# Antibody Fv mutations against a bacterial MbtH-like domain-containing protein

Target sequence: MDENTRYQVLRNDEDQYSLWPADVDVPAGWQAVGKEGTEAECSAYVDEVWTDMRPRSLRERMENAEA

Starting Fv, numbered sequentially along each chain: VH: QVQLQQSGAELARPGASVKLSCKASGYSITVALIQWLKQRPGQGLEWIGAIRLSSGKLKFTQKFKDKATLTADKSSTTAYMQLSSLASEDSAVYYCARHTYSFHSIDYWGQGTTLTVSS VL: QAVVTQESALTTSPGETVTLTCRSSTGAITTSSFLNWVQEKPDHLFTGLIGGFFIRTPGVPARFSGSLIGDKAALIITGAQTEDEAIYFCALLLSNHDVFGGGTKLTVL

The predicted pose of the binder on its target:
Amino acid sequence: MDENTRYQVLRNDEDQYSLWPADVDVPAGWQAVGKEGTEAECSAYVDEVWTDMRPRSLRERMENAEA
Amino acid sequence: QVQLQQSGAELARPGASVKLSCKASGYSITVALIQWLKQRPGQGLEWIGAIRLSSGKLKFTQKFKDKATLTADKSSTTAYMQLSSLASEDSAVYYCARHTYSFHSIDYWGQGTTLTVSS
Amino acid sequence: QAVVTQESALTTSPGETVTLTCRSSTGAITTSSFLNWVQEKPDHLFTGLIGGFFIRTPGVPARFSGSLIGDKAALIITGAQTEDEAIYFCALLLSNHDVFGGGTKLTVL
């Protein structure tokens, strides 16, 4: 993995995050969030923004079952 | 080449503590987490927690949050896991493994550290 | 509480195609799932094989591939070799951490 490879941050419809090479087409089901940088910069960003890693649909089912 | 080198086997008494280590090399420590897993004989793998060596950022499961303490030494690129109040159920092989947000891969694993808690 | 289920054992022969499966108690595994396949060989030798987006770890032979079959994930070994005899785990990101299956022991005879 080249340390100088540019990455972007993606989010899916389940509010989960991944890094993706900045110059590769975004896969279906994912959207860019507008953060780009080195792998390290993007990884640190994801550490900060992604605090509940459960898929959103599963999280909502669990919360509804508790209600 | 990415390598995770774990510390050697441990023999401990009930009630004691042990500190396991995992030295990472061959990659930039800013890009990945080191996660820790437990495997008992005949059992699957249990996720314990993770640490980013560069920042010390931590994650734990509820089950292990009072059993395991994760720390890092950035200058030696070494992750540590201290297990406290040891009991027979803590006897297991413990692994460290690298996890990246690039494709969410659990790609490189340490060789495992066997802990035996003898009563 | 999420459970990941795998076949306990499978047997194949050199040159055959074998499929290992992985199922989640929380619902169908989809292209939005974060799935890993990991190989354990004797003496606790663990190697990551397939990560998210079905991306092979560099150095993993091309005979290993990941896919979806219905609501399950699959590891497909096309042209199995004797050195592929191992235990294979799948892991899914379900509970704010990876949840591992019990592993499938693959025998190659």
């Amino acid at each position: 993995m080249d340390e100088n490879t540019r990455y972007q941050v993606l989010r899916n419809d389940e509010d989960q995050y991944s890094l993706w090479p900045a110059d590769v087409d975004v896969p279906a089901g994912w959207q860019a969030v507008g953060k780009e940088g080195t792998e390290a910069e993007c990884s640190a960003y994801v550490d900060e923004v992604w605090t509940d890693m459960r898929p959103r649909s599963l999280r909502e089912r669990m919360e509804n079952a508790e209600a | 080449q990415v390598q995770l080198q774990q510390s050697g086997a441990e023999l401990a008494r009930p009630g004691a503590s042990v500190k396991l280590s995992c030295k990472a090399s061959g990659y930039s420590i800013t890009v990945a987490l080191i996660q820790w897993l437990k495997q008992r004989p005949g059992q699957g793998l249990e996720w314990i927690g993770a640490i980013r060596l560069s920042s010390g950022k931590l994650k734990f499961t509820q089950k292990f949050k009072d059993k395991a303490t994760l720390t890092a030494d950035k200058s030696s690129t070494t992750a540590y896991m201290q297990l406290s109040s040891l009991a027979s159920e803590d006897s297991a092989v413990y692994y460290c493994a690298r996890h990246t947000y690039s494709f969410h891969s659990i790609d490189y694993w340490g060789q495992g550290t066997t802990l035996t808690v003898s009563s | 509480q999420a459970v990941v289920t795998q076949e306990s054992a499978l047997t194949t022969s050199p040159g055959e195609t074998v499929t290992l499966t992985c199922r989640s108690s929380t619902g169908a595994i989809t292209t939005s799932s974060f799935l890993n396949w990991v190989q354990e060989k004797p003496d606790h030798l663990f190697t990551g094989l397939i990560g998210g987006f079905f991306i092979r770890t560099p150095g993993v032979p091309a005979r290993f591939s990941g896919s979806l079959i219905g609501d399950k994930a699959a590891l497909i070994i096309t042209g199995a070799q004797t050195e592929d005899e191992a235990i294979y785990f799948c892991a899914l990101l379900l509970s704010n951490h990876d949840v591992f299956g019990g592993g499938t022991k693959l025998t190659v005879l």

All structures and binding outcomes described here are computed, not measured.

## The light-chain loops and the tip of CDR-H3

The first mutant carries L:F34D in CDR-L1 (H: and L: mark heavy- and light-chain residues; target residues have no prefix). The original phenylalanine rests against Q16, W30 and W50. The mutation is predicted to weaken binding greatly and is discarded. The complex cannot be modelled reliably, but a charge is probably costly beside these tryptophans.

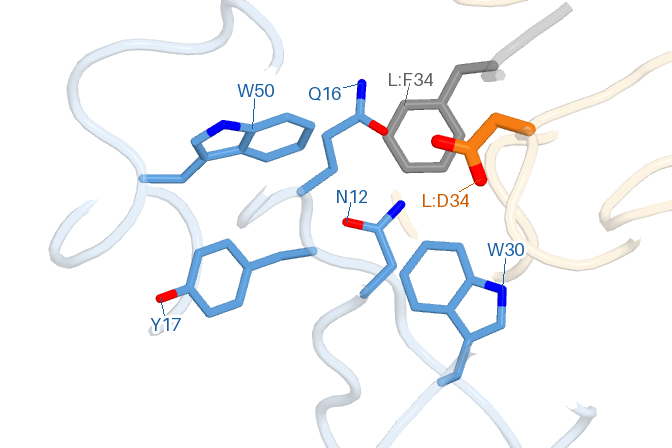
L:F34D near Q16, W30 and W50, with the old side chain gray, the new one orange and target residues blue. Throughout, dashed lines are the polar contacts of just the one model drawn; the discussion ignores those that don't recur across predictions.

L:F34I replaces the same ring beside Q16, W30 and W50. The calculation favors this mutant, which becomes the incumbent, the design on which further mutations are made. Isoleucine retains Q16 and W30 but not W50. L:T31 gains a hydrogen bond to the A28 backbone, while CDR-L3 loses some contact with M53. A smaller hydrophobe may let CDR-L1 settle closer.

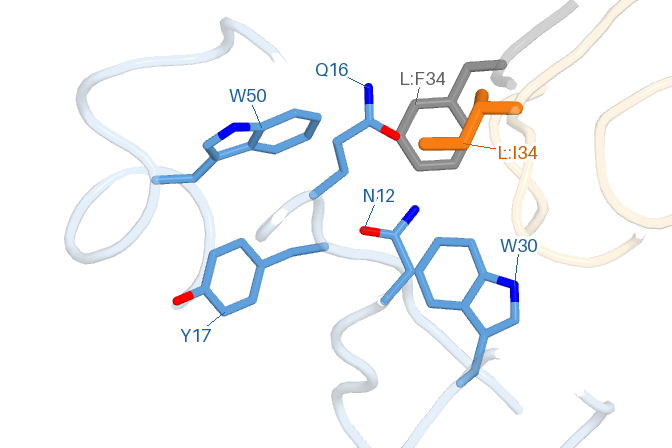
L:F34I beside Q16, W30 and W50.

In CDR-L3, L:N96W replaces an asparagine lying against M53 and R54. The change is predicted to be neutral and is not kept. Tryptophan touches only M53, and new hydrogen bonds from L:S95 may offset the separation of L:L93 from W50.

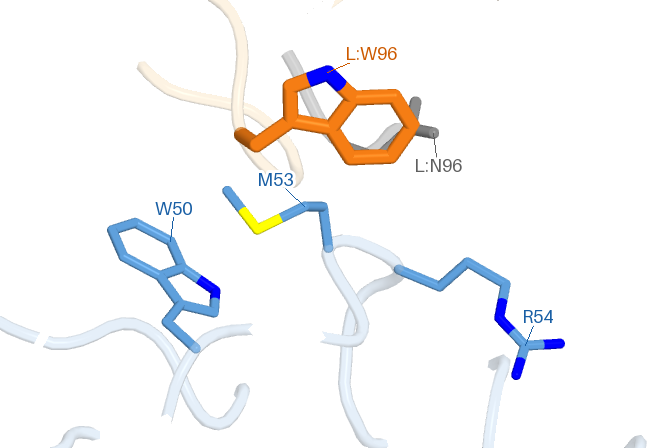
L:N96W with W50, M53 and R54.

H:S102L alters a CDR-H3 serine that touches Y7 and hydrogen-bonds to E39. It is predicted to strengthen binding and joins the incumbent. Leucine fits against Y7, L19 and E39, and CDR-L3 gains hydrogen bonds to the M53 and R54 backbone. Burying more nonpolar surface plausibly outweighs the loss of the serine's bond.

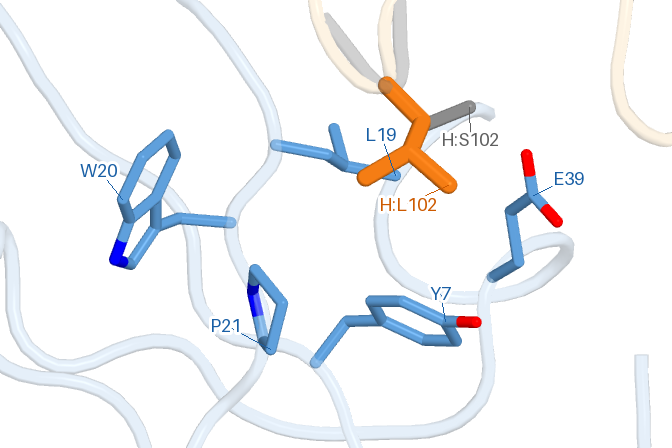
H:S102L among Y7, L19 and E39.

L:N96I removes the asparagine that now both contacts M53 and R54 and bonds to their backbone. Predicted binding is essentially unchanged, so the incumbent stands. Isoleucine lies against W50 instead, perhaps trading polar contacts for nonpolar ones of similar value.

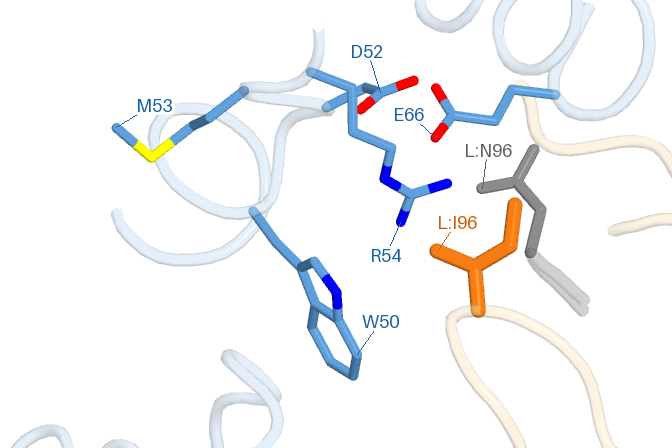
L:N96I near W50, M53 and R54.

## The CDR-H3 aromatics and CDR-H2

H:F103Y adds a hydroxyl to the ring that meets W20 and P21. The calculation shows no preference, and phenylalanine stays. Tyrosine has the same partners, suggesting that the hydroxyl contributes little.

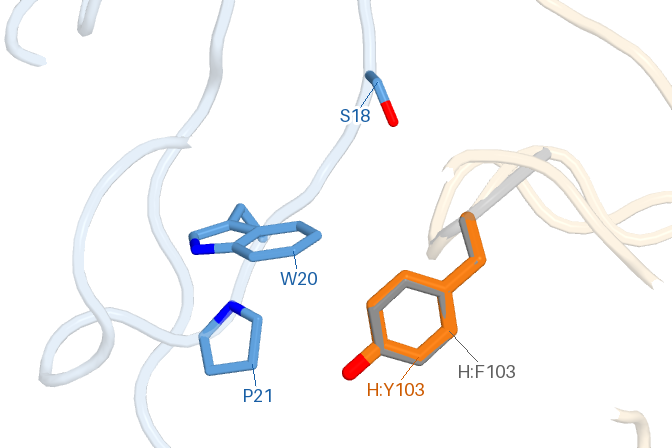
H:F103Y beside W20 and P21.

H:Y101V replaces a tyrosine that lies across S43, V46 and W50, hydrogen-bonds to D47, and bonds through its backbone to S18 and L19. This mutant is strongly disfavored by the calculation and is dropped. Valine preserves the backbone bonds and touches L19, but loses the tyrosine's side-chain contacts. It appears too short to reach the helix bearing S43, V46 and D47.

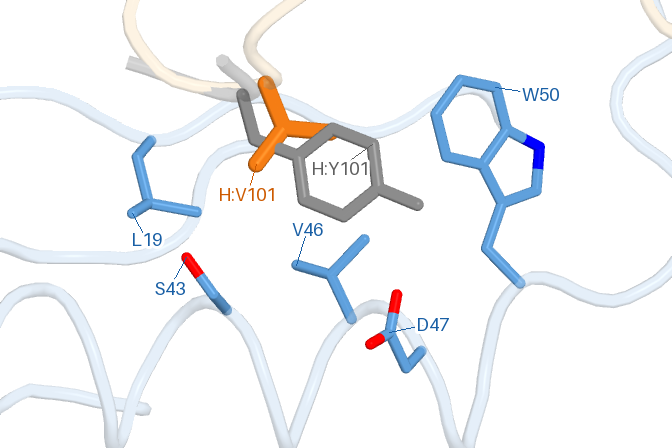
H:Y101V with L19, S43, V46, D47 and W50.

In CDR-H2, H:K57L exchanges a lysine that leans on D47. The predicted effect is neutral, leaving the incumbent in place. Leucine also touches D47, so the positive charge seems to matter little.

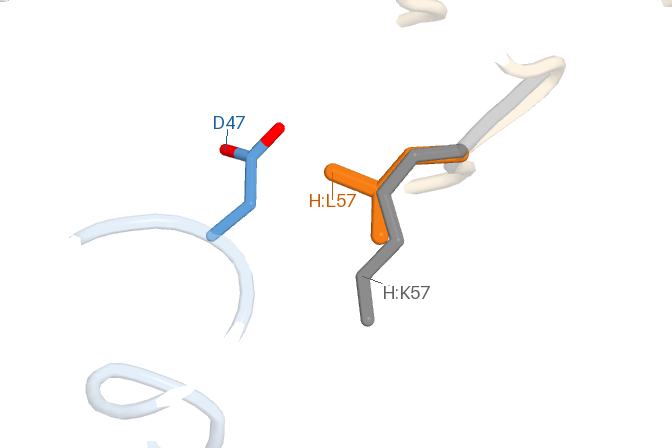
H:K57L next to D47.

H:K57N swaps the same lysine at D47 for a short amide. Binding is predicted to be neither stronger nor weaker, and lysine is retained. Asparagine forms a hydrogen bond to D47, which may merely replace bonds to water.

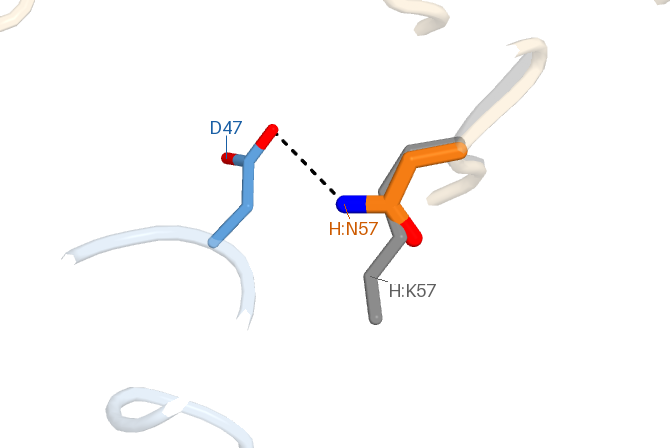
H:K57N next to D47.

## CDR-L2 and CDR-L1 around the P27–W30 segment

L:F53M changes a CDR-L2 phenylalanine in contact with S18, W20, P27 and W30. The mutation is predicted to be neutral and is not adopted. Methionine makes no persistent contact, and L:N96 loses its hydrogen bonds. Gains elsewhere may compensate, including L:I55 against W20 and a backbone bond between H:F103 and L19.

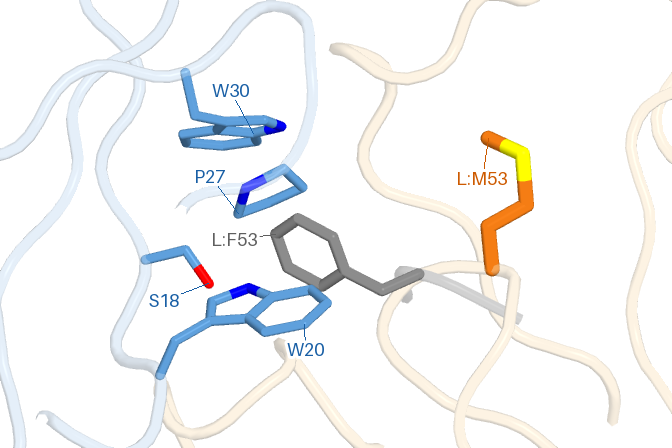
L:F53M among S18, W20, P27 and W30.

L:S32Y enlarges a CDR-L1 serine that touches G29 and bonds through its backbone to N12. The calculation is indifferent, so serine remains. Tyrosine repeats both interactions, which apparently need no large side chain. L:T26 gains contacts with L58 and R61, while L:T31 loses its bonds to A28 and W30.

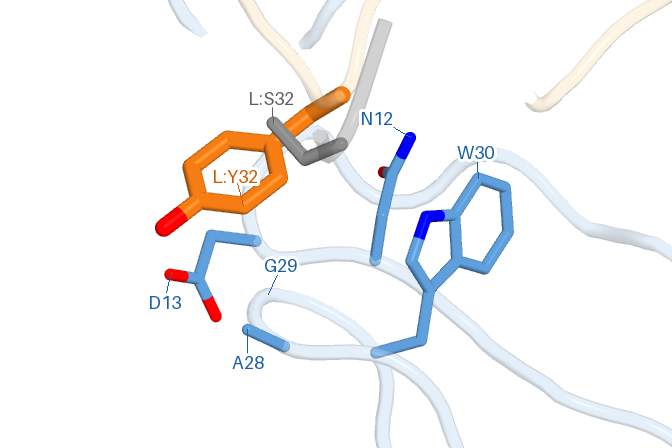
L:S32Y near N12, A28, G29 and W30.

## The heavy-chain core and its flanks

The next mutant combines H:V31R, L:F53N and L:S95I. In the incumbent, the CDR-H1 valine touches E39 and A40, the phenylalanine meets S18, W20, P27 and W30, and the CDR-L3 serine grazes P55 and L58. The combination is predicted to be highly deleterious and is rejected. Arginine forms a salt bridge with E39 and the isoleucine backbone bonds to Q16, but asparagine retains only W20. A polar group on that aromatic surface may cost more than methionine does, although no single mutation can be blamed.

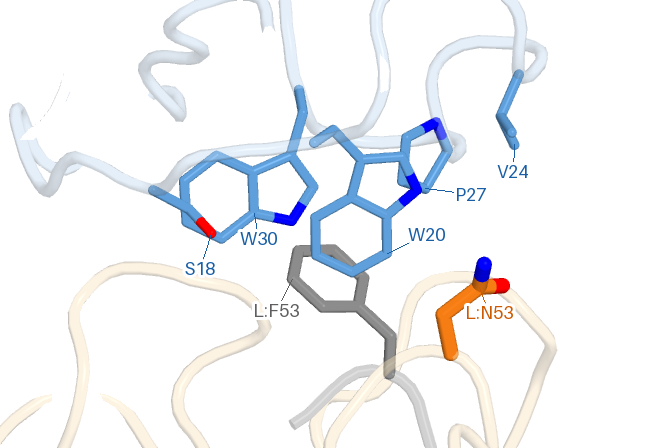
L:F53N, from the triple mutant, with S18, W20, P27 and W30.

H:Y101D puts aspartate in place of the tyrosine spanning S43, V46, D47 and W50. It is predicted to weaken binding, and the incumbent is kept. Aspartate maintains the L19 backbone bond and hydrogen-bonds to S43, but leaves V46, D47 and W50. Loss of the ring is again the likely cause, and the S43 bond may explain why the penalty is milder than with valine.

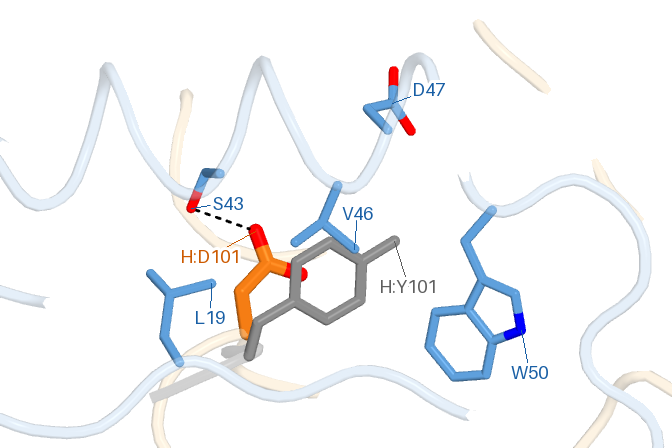
H:Y101D with L19, S43, V46, D47 and W50.

Another mutant joins H:Y101D to H:V31I and L:L94N. Besides that tyrosine, it replaces the valine on E39 and A40 and a CDR-L3 leucine that only brushes P55. The calculation strongly disfavors it, and none of the mutations is kept. Isoleucine preserves the valine's contacts, asparagine rests on P55, and aspartate again bonds to S43. The missing ring probably accounts for part of the penalty; the contacts do not clearly explain the rest.

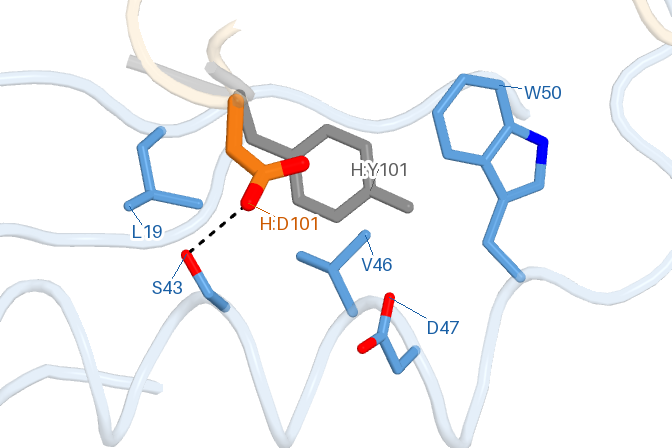
H:Y101D in the triple mutant, near L19, S43, V46, D47 and W50.

H:L33W, H:F103Y and L:N96I are then introduced together. The CDR-H1 leucine has no lasting target contact, the phenylalanine meets W20 and P21, and the asparagine bonds to M53 and R54. This set is predicted to be beneficial and becomes the incumbent. Tryptophan reaches M53, isoleucine lies against M53 and R54, and tyrosine keeps the ring contacts while its backbone bonds to L19. The latter two mutations are each predicted neutral alone, which points to the tryptophan's added reach. However, H:L33W is not tested separately, and the three may cooperate.

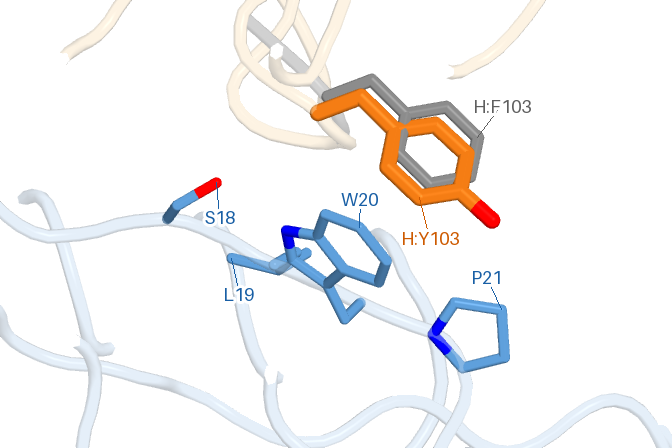
H:F103Y, from the triple mutant, with S18, L19, W20 and P21.

H:Y103I replaces the newly installed tyrosine on W20 and P21. No appreciable change in binding is predicted, and tyrosine stays. Isoleucine gives up P21, keeps W20 and the L19 bond, and adds a hydrogen bond from its backbone to S18. An aromatic ring therefore seems dispensable here.

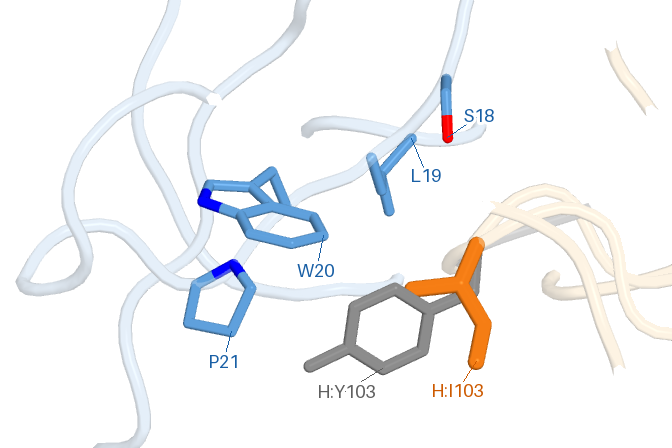
H:Y103I with S18, L19, W20 and P21.

## The interface as a whole

The best design carries H:L33W, H:S102L, H:F103Y, L:F34I and L:N96I. Its interface is modelled with confidence, and it is predicted to bind far more strongly than the starting Fv.

Final sequence: VH: QVQLQQSGAELARPGASVKLSCKASGYSITVAWIQWLKQRPGQGLEWIGAIRLSSGKLKFTQKFKDKATLTADKSSTTAYMQLSSLASEDSAVYYCARHTYLYHSIDYWGQGTTLTVSS VL: QAVVTQESALTTSPGETVTLTCRSSTGAITTSSILNWVQEKPDHLFTGLIGGFFIRTPGVPARFSGSLIGDKAALIITGAQTEDEAIYFCALLLSIHDVFGGGTKLTVL

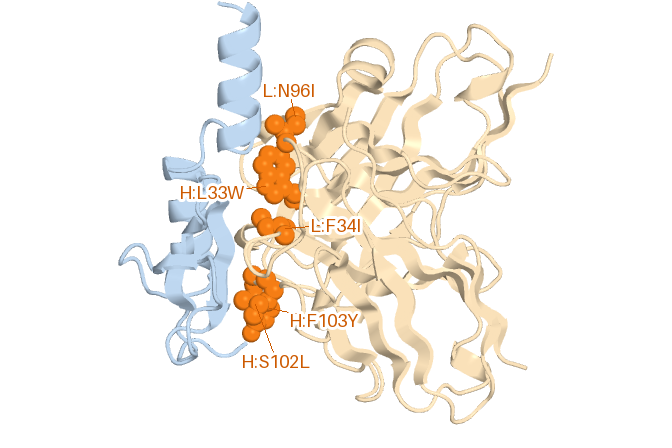
The final complex, with the target pale blue, the Fv pale orange and side chains that differ from the start as orange spheres.

The predictions favor a CDR-H3 that pairs with the target strand at S18 and L19 and extends a tyrosine from H:101 to S43, V46, D47 and W50. Around this anchor they prefer hydrophobes: leucine at H:102 against Y7 and L19, isoleucine at L:34 against Q16 and W30, and, in the combination tested, tryptophan at H:33 with isoleucine at L:96 around M53. H:103 can cover W20 with phenylalanine, tyrosine or isoleucine, while the changes tried at H:57 and L:32 offer no predicted gain.

The calculations argue against shortening H:101 or placing an acid at L:34 and, less certainly, against a polar residue at L:53. An added hydrogen bond or salt bridge to the acidic helix does not by itself ensure stronger predicted binding.